# Mutating a minibinder against phasin

The target is phasin protein from Bauldia litoralis.

Target sequence: MKDFDDFVADVLEGVKALAVGALKDYTQQLTTDAGSFLESTQEKVERWGNALAEGQLTAQEFSFLMKSQKDLAILASLAAAGITAARLKRLRDDLMELIIGRAIGFFAPGG

Starting binder sequence: QSPPAALRALEREERGDFLFDFLVKRRAAARAGRPIAPADVEELRERTRAVRANLGPDDEDFLDFLESLLRESA

Here is the predicted structure of the unmutated complex.
């Protein structure tokens, strides 16, 4: 079984792709905030990811479970850096989609 | 009145756990060729009502999913 730390490392590599344009100078804050979210949801991500891997959940069901945890993505480092509330809301959605996509590939490779 | 912060954190944790348990039960019923138990649908209805009554910021997608799931299961 793949380690949660390996999953976090995979997500944080993907987070660099979110740091484009006006956000390119905030890559550290993005990775800090993504890491904080994954730590706060670790037990659920592992449990639901394993259920996905075992065929107990579809990818769509896994996606909605993860989305139910969206309000835990506070993005405190980005907020402290001055990112507006409107942009934080959009980034929260983008971050959730990134994490969900990476988790599906990580826990249920090949599909 | 808003519940204390500790109760709101508990409600967030329970949302995921309830939804996961419901989805697993739904899949098991489908594999057996049976509808999901009426008691489980009633619990989904009660949870959906509770979310609607205490809707917080950014809960709209979650509520929409619960309502869609309730329509499919009713």
């Amino acid at each position: 079984m793949k380690d949660f730390d390996d999953f976090v490392a995979d997500v944080l590599e993907g987070v660099k792709a979110l740091a484009v344009g006006a956000l390119k100078d905030y890559t550290q804050q993005l990775t800090t905030d993504a890491g904080s979210f994954l730590e706060s949801t670790q037990e659920k991500v592992e449990r639901w990811g394993n259920a996905l891997a075992e065929g107990q959940l579809t990818a769509q069901e896994f996606s909605f479970l993860m989305k139910s945890q969206k309000d835990l993505a506070i993005l405190a480092s980005l907020a402290a850096a001055g990112i507006t509330a409107a942009r934080l809301k959009r980034l929260r959605d983008d971050l959730m989609e990134l994490i969900i996509g990476r988790a599906i590939g990580f826990f249920a490779p090949g599909g | 009145q808003s519940p204390p912060a500790a109760l709101r954190a508990l409600e967030r944790e329970e949302r995921g756990d309830f939804l996961f348990d419901f989805l697993v039960k739904r899949r098991a019923a489908a594999r057996a060729g049976r509808p999901i138990a009426p008691a489980d649908v009633e619990e989904l209805r009660e949870r959906t009502r509770a979310v609607r009554a205490n809707l917080g910021p950014d809960d709209e997608d979650f509520l929409d999913f619960l309502e869609s799931l309730l329509r499919e299961s009713a």

Every structure and binding outcome here comes from computed predictions of the interface, and none is measured.

## Binder helix 1, residues 17 to 23

Round 1. Would mutating leucine 23 to glutamate likely compromise the binder's hold on the target?

Result: Yes, the predicted hold is far weaker. The binder's Leu23 rests against the target's Glu61 and Leu65, whereas with glutamate the complex cannot be modelled with confidence. A negative charge is probably unwelcome between another acid and a hydrophobic side chain.

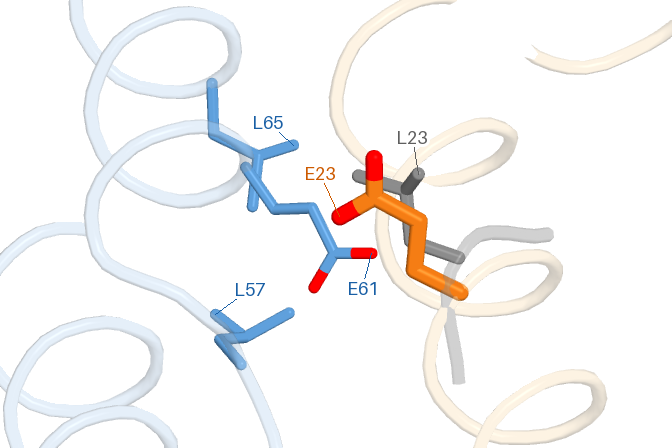
Leucine 23 to glutamate near the target's Leu57, Glu61 and Leu65, with the old side chain gray, the new one orange and target residues blue. Throughout, dashed lines are the polar contacts of just the one model drawn; the text goes by what most predictions agree on, which may be fewer bonds.

Round 2. If we swap phenylalanine 20 to lysine, does the binder hold onto the target any differently?

Result: Yes, it is predicted to lose hold. The binder's Phe20 nestles among the target's Trp48, Ala51, Leu57 and Leu65, and the lysine variant finds no reliable placement. This nonpolar patch likely offers a charged amine little in return for the water it must shed.

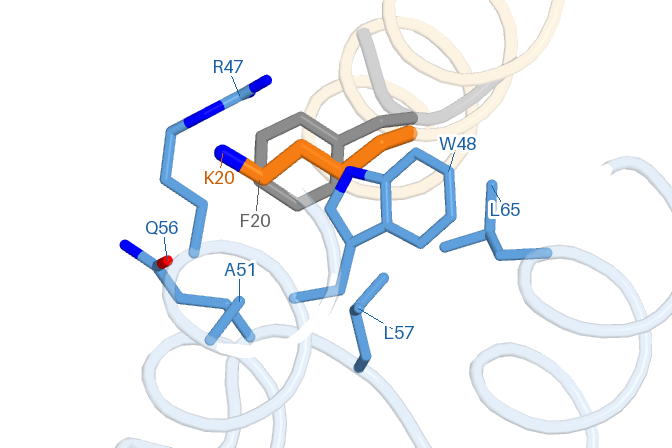
Phenylalanine 20 to lysine, shown with the target's Arg47, Trp48, Ala51, Gln56, Leu57 and Leu65.

Round 3. What happens to binding when the binder carries phenylalanine 20 to isoleucine?

Result: Binding probably deteriorates sharply. Isoleucine keeps the position hydrophobic, yet how this variant docks is also uncertain. The patch around the target's Trp48 seems to need the reach and flat face of a ring, which a shorter, branched side chain cannot supply.

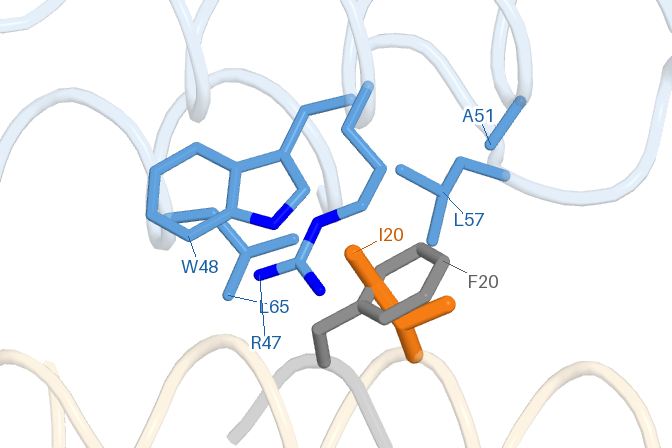
Phenylalanine 20 to isoleucine, shown with the target's Arg47, Trp48, Ala51, Leu57 and Leu65.

Round 4. Would mutating aspartate 17 to glutamate likely weaken the binder's hold?

Result: Unlikely; the hold probably stays the same. Either acid forms a salt bridge with the target's Arg47, although the longer glutamate also comes near the like charge of the target's Glu43. The preserved bridge may explain why so little changes. Asp17 stays.

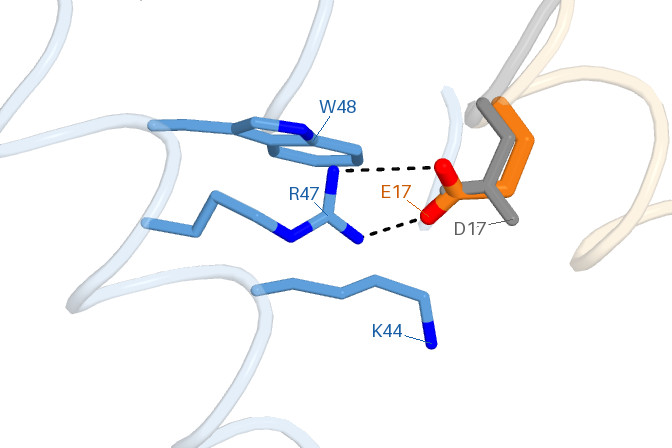
Aspartate 17 to glutamate beside the target's Lys44, Arg47 and Trp48.

Round 5. If we swap leucine 19 to isoleucine, does the binder hold on any differently?

Result: Not really; the prediction is much as before. Both side chains lean on the target's Leu65, so this spot appears to accept either hydrophobic shape. The binder's Arg31 loses its hydrogen bond to the backbone of the target's Gly55 at no evident cost. Leu19 stays.

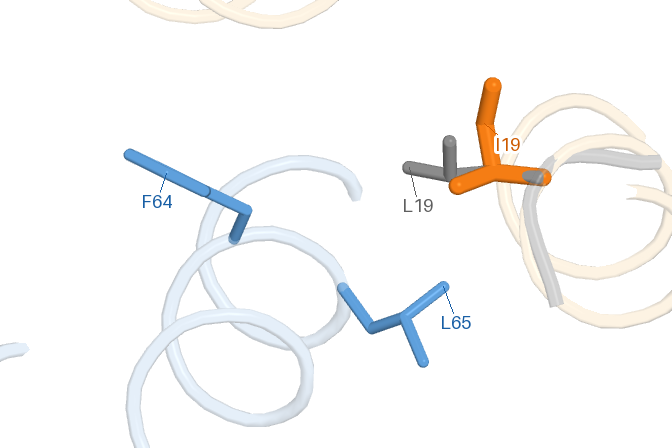
Leucine 19 to isoleucine beside the target's Phe64 and Leu65.

Round 6. What happens to binding with leucine 23 to alanine?

Result: Binding probably stays level. Alanine gives up leucine's packing against the target's Glu61 and Leu65 and only grazes Gln56, Leu57 and Glu61. The binder's Arg27 also loses its salt bridge to that Glu61. Since the bulk is dispensable, the damage in round 1 likely comes from the added charge. The starting sequence remains the best design so far.

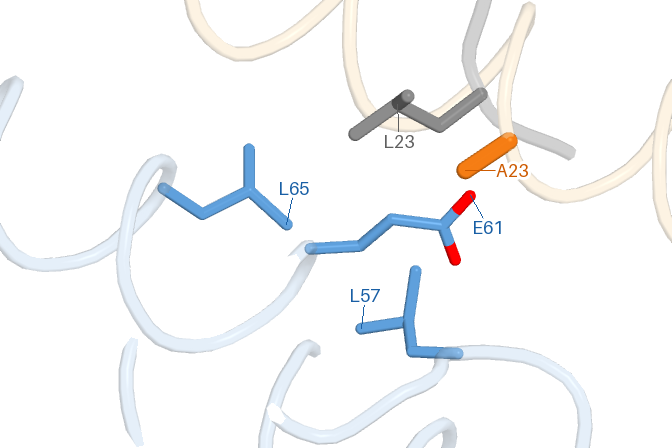
Leucine 23 to alanine, shown with the target's Leu57, Glu61 and Leu65.

## Around the target's Ser68

Round 7. Would mutating phenylalanine 65 to isoleucine likely compromise the hold?

Result: Unlikely; the hold would probably tighten a great deal. In helix 3, the binder's Phe65 meets only the target's Phe64, while isoleucine lies against Phe64, Lys67 and Ser68.

Contacts shift elsewhere too. The binder's Arg12 gains packing and a backbone hydrogen bond with the target's Gln69, and its Glu13 settles against the target's Lys44. The binder's Leu19, Arg31 and Phe62 lose contacts. The smaller side chain may let the whole binder sit more snugly. This becomes the best design so far, and Ile65 is carried forward.

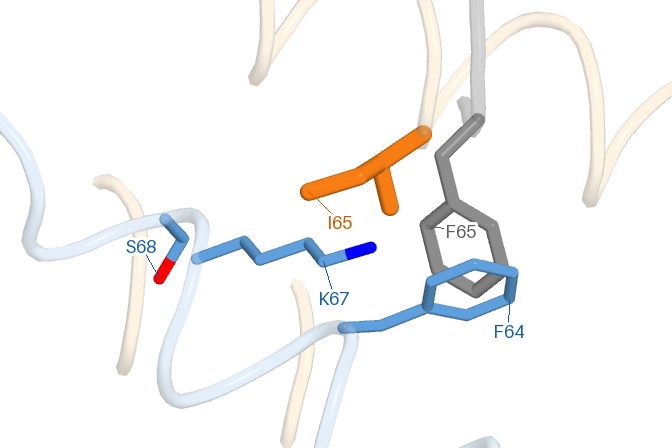
Phenylalanine 65 to isoleucine beside the target's Phe64, Lys67 and Ser68.

Round 8. If we swap glycine 16 to tyrosine, does the binder hold on any differently?

Result: Yes, it is predicted to lose much of its hold. Gly16, in helix 1, just brushes the target's Trp48, Leu65, Ser68 and Gln69. Tyrosine presses against Lys44, Trp48, Ser68 and Gln69 and hydrogen bonds to the Ser68 backbone. However, the binder's Arg12 lets go of Gln69, and its Arg15 loses a hydrogen bond to that same Ser68 backbone. The ring may act as a wedge where the helix needs to lie close, so its own contacts are a poor guide to the overall fit.

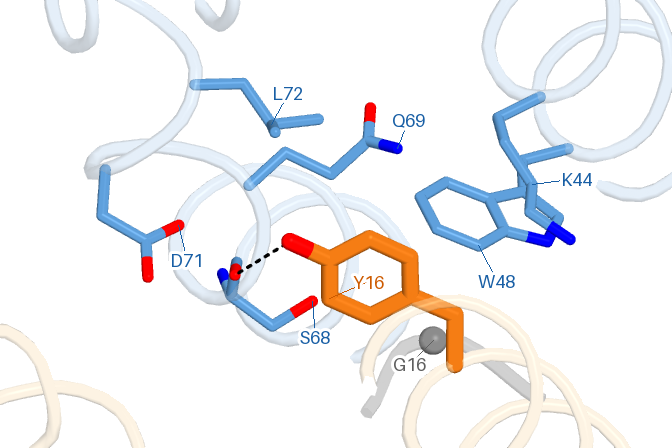
Glycine 16 to tyrosine among the target's Lys44, Trp48, Ser68, Gln69, Asp71 and Leu72.

## Binder helices 2 and 1

Round 9. What happens to binding when the binder carries valine 51 to alanine?

Result: Binding is expected to stay level. Neither side chain at this helix 2 position keeps in contact with the target. The binder's Arg15 loses its bond to the target's Ser68, and its Arg27 loses the bridge to the target's Glu61, which suggests that these particular links are expendable. Val51 stays.

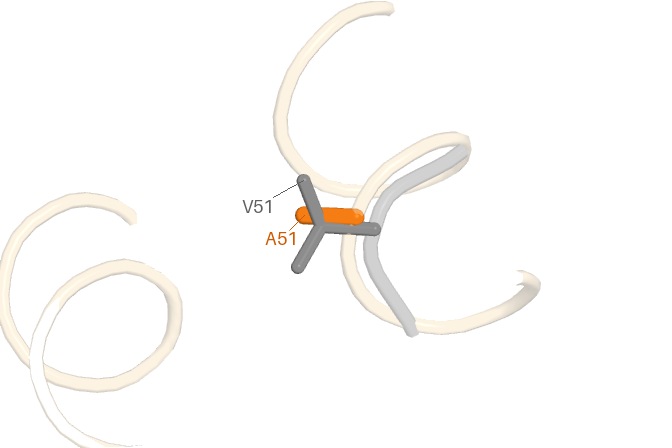
Valine 51 to alanine, with no target residue close enough to draw.

Round 10. Would mutating glutamate 13 to alanine likely loosen the hold?

Result: Unlikely; the modelled hold is about the same. Glu13, in helix 1, rests against the target's Lys44 without a salt bridge, and alanine merely skims Lys44 and Gln69. That packing apparently contributes little. The best design so far keeps Glu13.

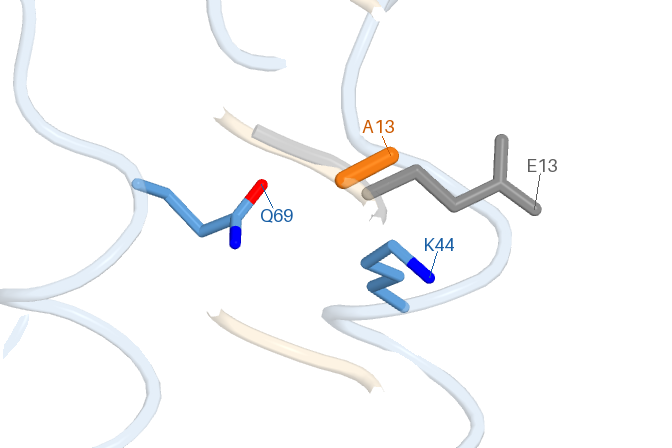
Glutamate 13 to alanine near the target's Lys44 and Gln69.

Round 11. If we swap leucine 19 to glutamine, does the binder hold on any differently?

Result: Yes, its predicted hold drops steeply. By now Leu19 has only glancing contact with the target's Phe64, Leu65 and Ser68, yet glutamine leaves the binding arrangement in doubt. Given that isoleucine is tolerated in round 5, the position probably needs to be nonpolar, perhaps to shield the hydrophobic target surface or to steady the binder's own fold.

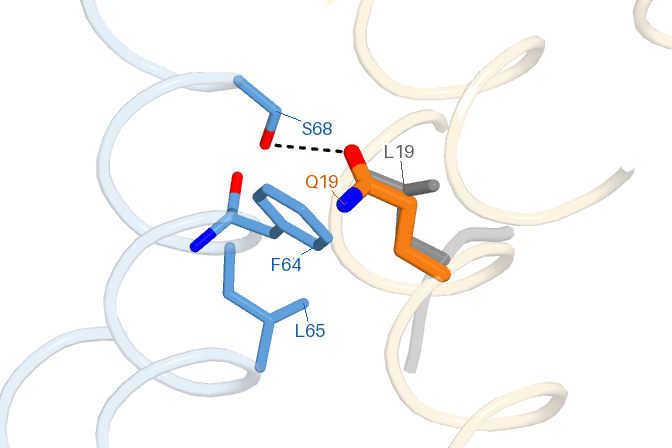
Leucine 19 to glutamine near the target's Phe64, Leu65 and Ser68.

## Around the target's Lys70 and Arg47

Round 12. What happens to binding with aspartate 61 to histidine?

Result: Binding probably deteriorates badly. The binder's Asp61, in helix 3, forms a salt bridge with the target's Lys70 while sitting near the like charge of Asp93. Histidine avoids that repulsion but only leans on Lys70. The Arg15 and Arg27 links that lapse harmlessly in round 9 lapse again, so the missing bridge to Lys70 is the likelier cause.

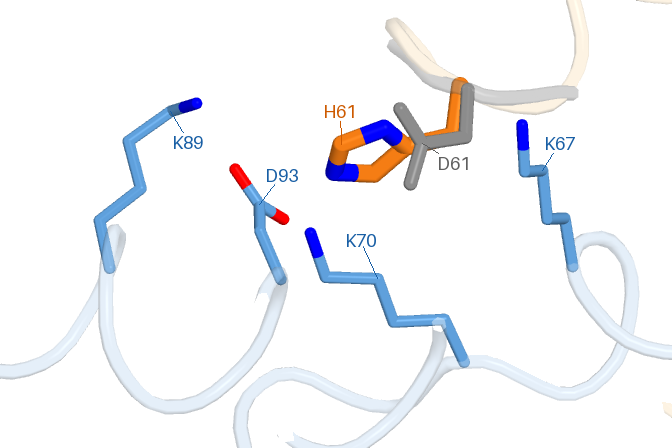
Aspartate 61 to histidine, shown with the target's Lys67, Lys70, Lys89 and Asp93.

Round 13. Would phenylalanine 20 to lysine, now alongside the binder's Ile65, likely compromise the hold?

Result: Yes, likely by a wide margin. The ring's contacts with the target's Trp48, Ala51, Leu57 and Leu65 disappear, and lysine puts its positive charge near the target's Arg47. Repulsion may add to the harm, but isoleucine's poor showing here points to the missing ring as the shared problem.

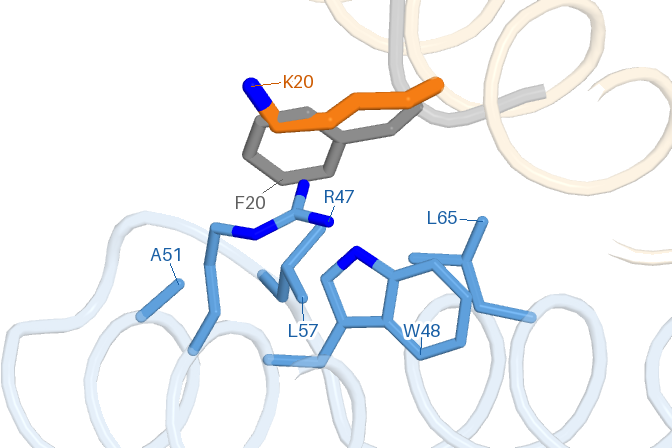
Phenylalanine 20 to lysine, shown with the target's Arg47, Trp48, Ala51, Leu57 and Leu65.

Round 14. If we swap arginine 15 to tyrosine, does the binder hold on any differently?

Result: Yes, it is expected to hold far less well. From helix 1, Arg15 hydrogen bonds to the backbone of the target's Ser68 and Lys70, whereas tyrosine makes no lasting contact. The binder's Arg12 also stops packing against the target's Gln69, and its Asp58 loses a bond to the target's Leu72 backbone. New packing by the binder's Leu19 and Phe62 does not compensate. Arginine's long, flexible hydrogen-bond donor probably suits the backbone where the target's helix turns into a loop.

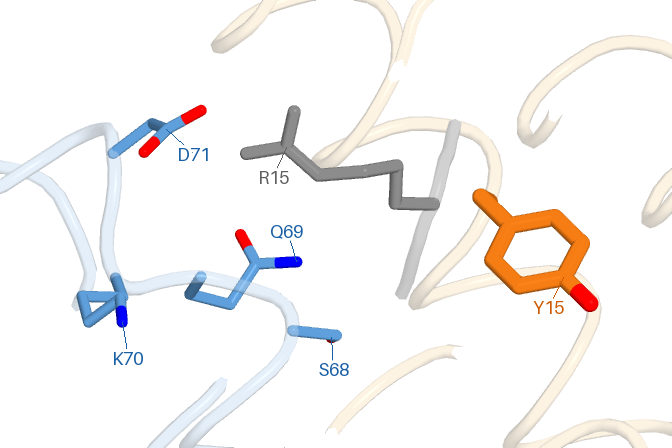
Arginine 15 to tyrosine beside the target's Ser68, Gln69, Lys70 and Asp71.

## Binder helices 1 and 3

Round 15. What happens to binding when the binder carries glutamate 11 to phenylalanine?

Result: Binding probably improves. Neither residue at this helix 1 position touches the target consistently, and the only change elsewhere is that the binder's Ile65 draws away from the target's Ser68. The contacts do not explain the gain. Phe11 joins Ile65 in the best design so far.

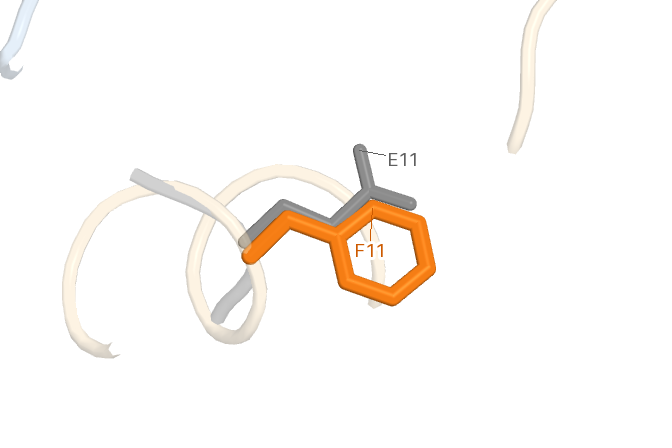
Glutamate 11 to phenylalanine, with no target residue near enough to draw.

Round 16. Would mutating isoleucine 65 back to phenylalanine likely compromise the hold?

Result: Yes, the predicted loss is large. Isoleucine touches the target's Phe64 and Lys67, and the ring keeps only Phe64. The binder's Leu19, Phe20 and Asp58 gain some packing, but its Arg12 leaves the target's Ile74 and its Arg15 releases the backbone of Ser68 and Lys70. Together with round 7, this suggests that position 65 influences how the whole binder is seated.

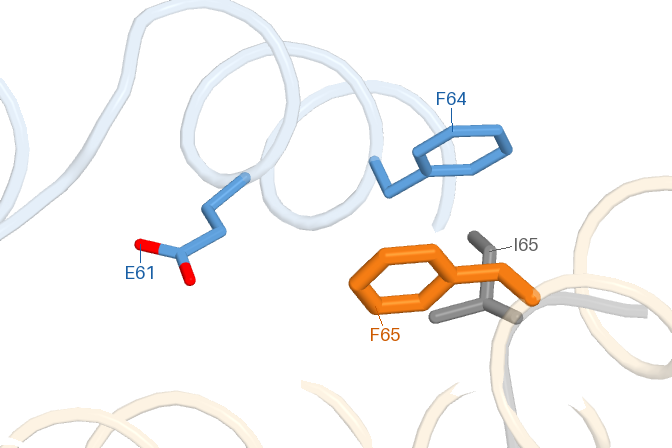
Isoleucine 65 to phenylalanine near the target's Glu61 and Phe64, with the old binder laid onto the new pose.

## What the target wants from a binder

The best design overall comes from round 15 and carries phenylalanine 65 to isoleucine and glutamate 11 to phenylalanine. Its interface is modelled with confidence, and it is predicted to bind far better than the starting design.

Final binder sequence: QSPPAALRALFREERGDFLFDFLVKRRAAARAGRPIAPADVEELRERTRAVRANLGPDDEDFLDILESLLRESA

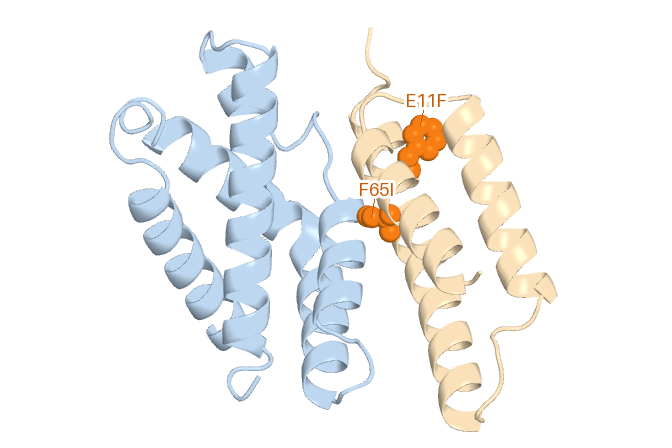
The whole final complex, with the target pale blue, the binder pale orange and the side chains that differ from the start as orange spheres.

The predictions favor an aromatic ring at binder position 20, set against the target's Trp48, Leu57 and Leu65. Beside it they favor nonpolar residues at 19 and 23, with some freedom of shape, and glycine over a bulky ring at 16. At binder position 65, facing the target's Phe64 and Lys67, they strongly prefer isoleucine to phenylalanine.

Toward the target's loop, they favor Arg15 to reach the backbone and Asp61 to pair with Lys70. The binder's Arg12 lies along the target's Gln69, Asp71 and Ile74, though it is never mutated. Phe11 is favored for reasons that remain unclear, while positions 13, 17 and 51 tolerate the changes tried.

In the binder, the predictions argue against lysine or isoleucine at 20, an acid at 23, glutamine at 19, tyrosine at 15 or 16, and histidine in place of the acid at 61.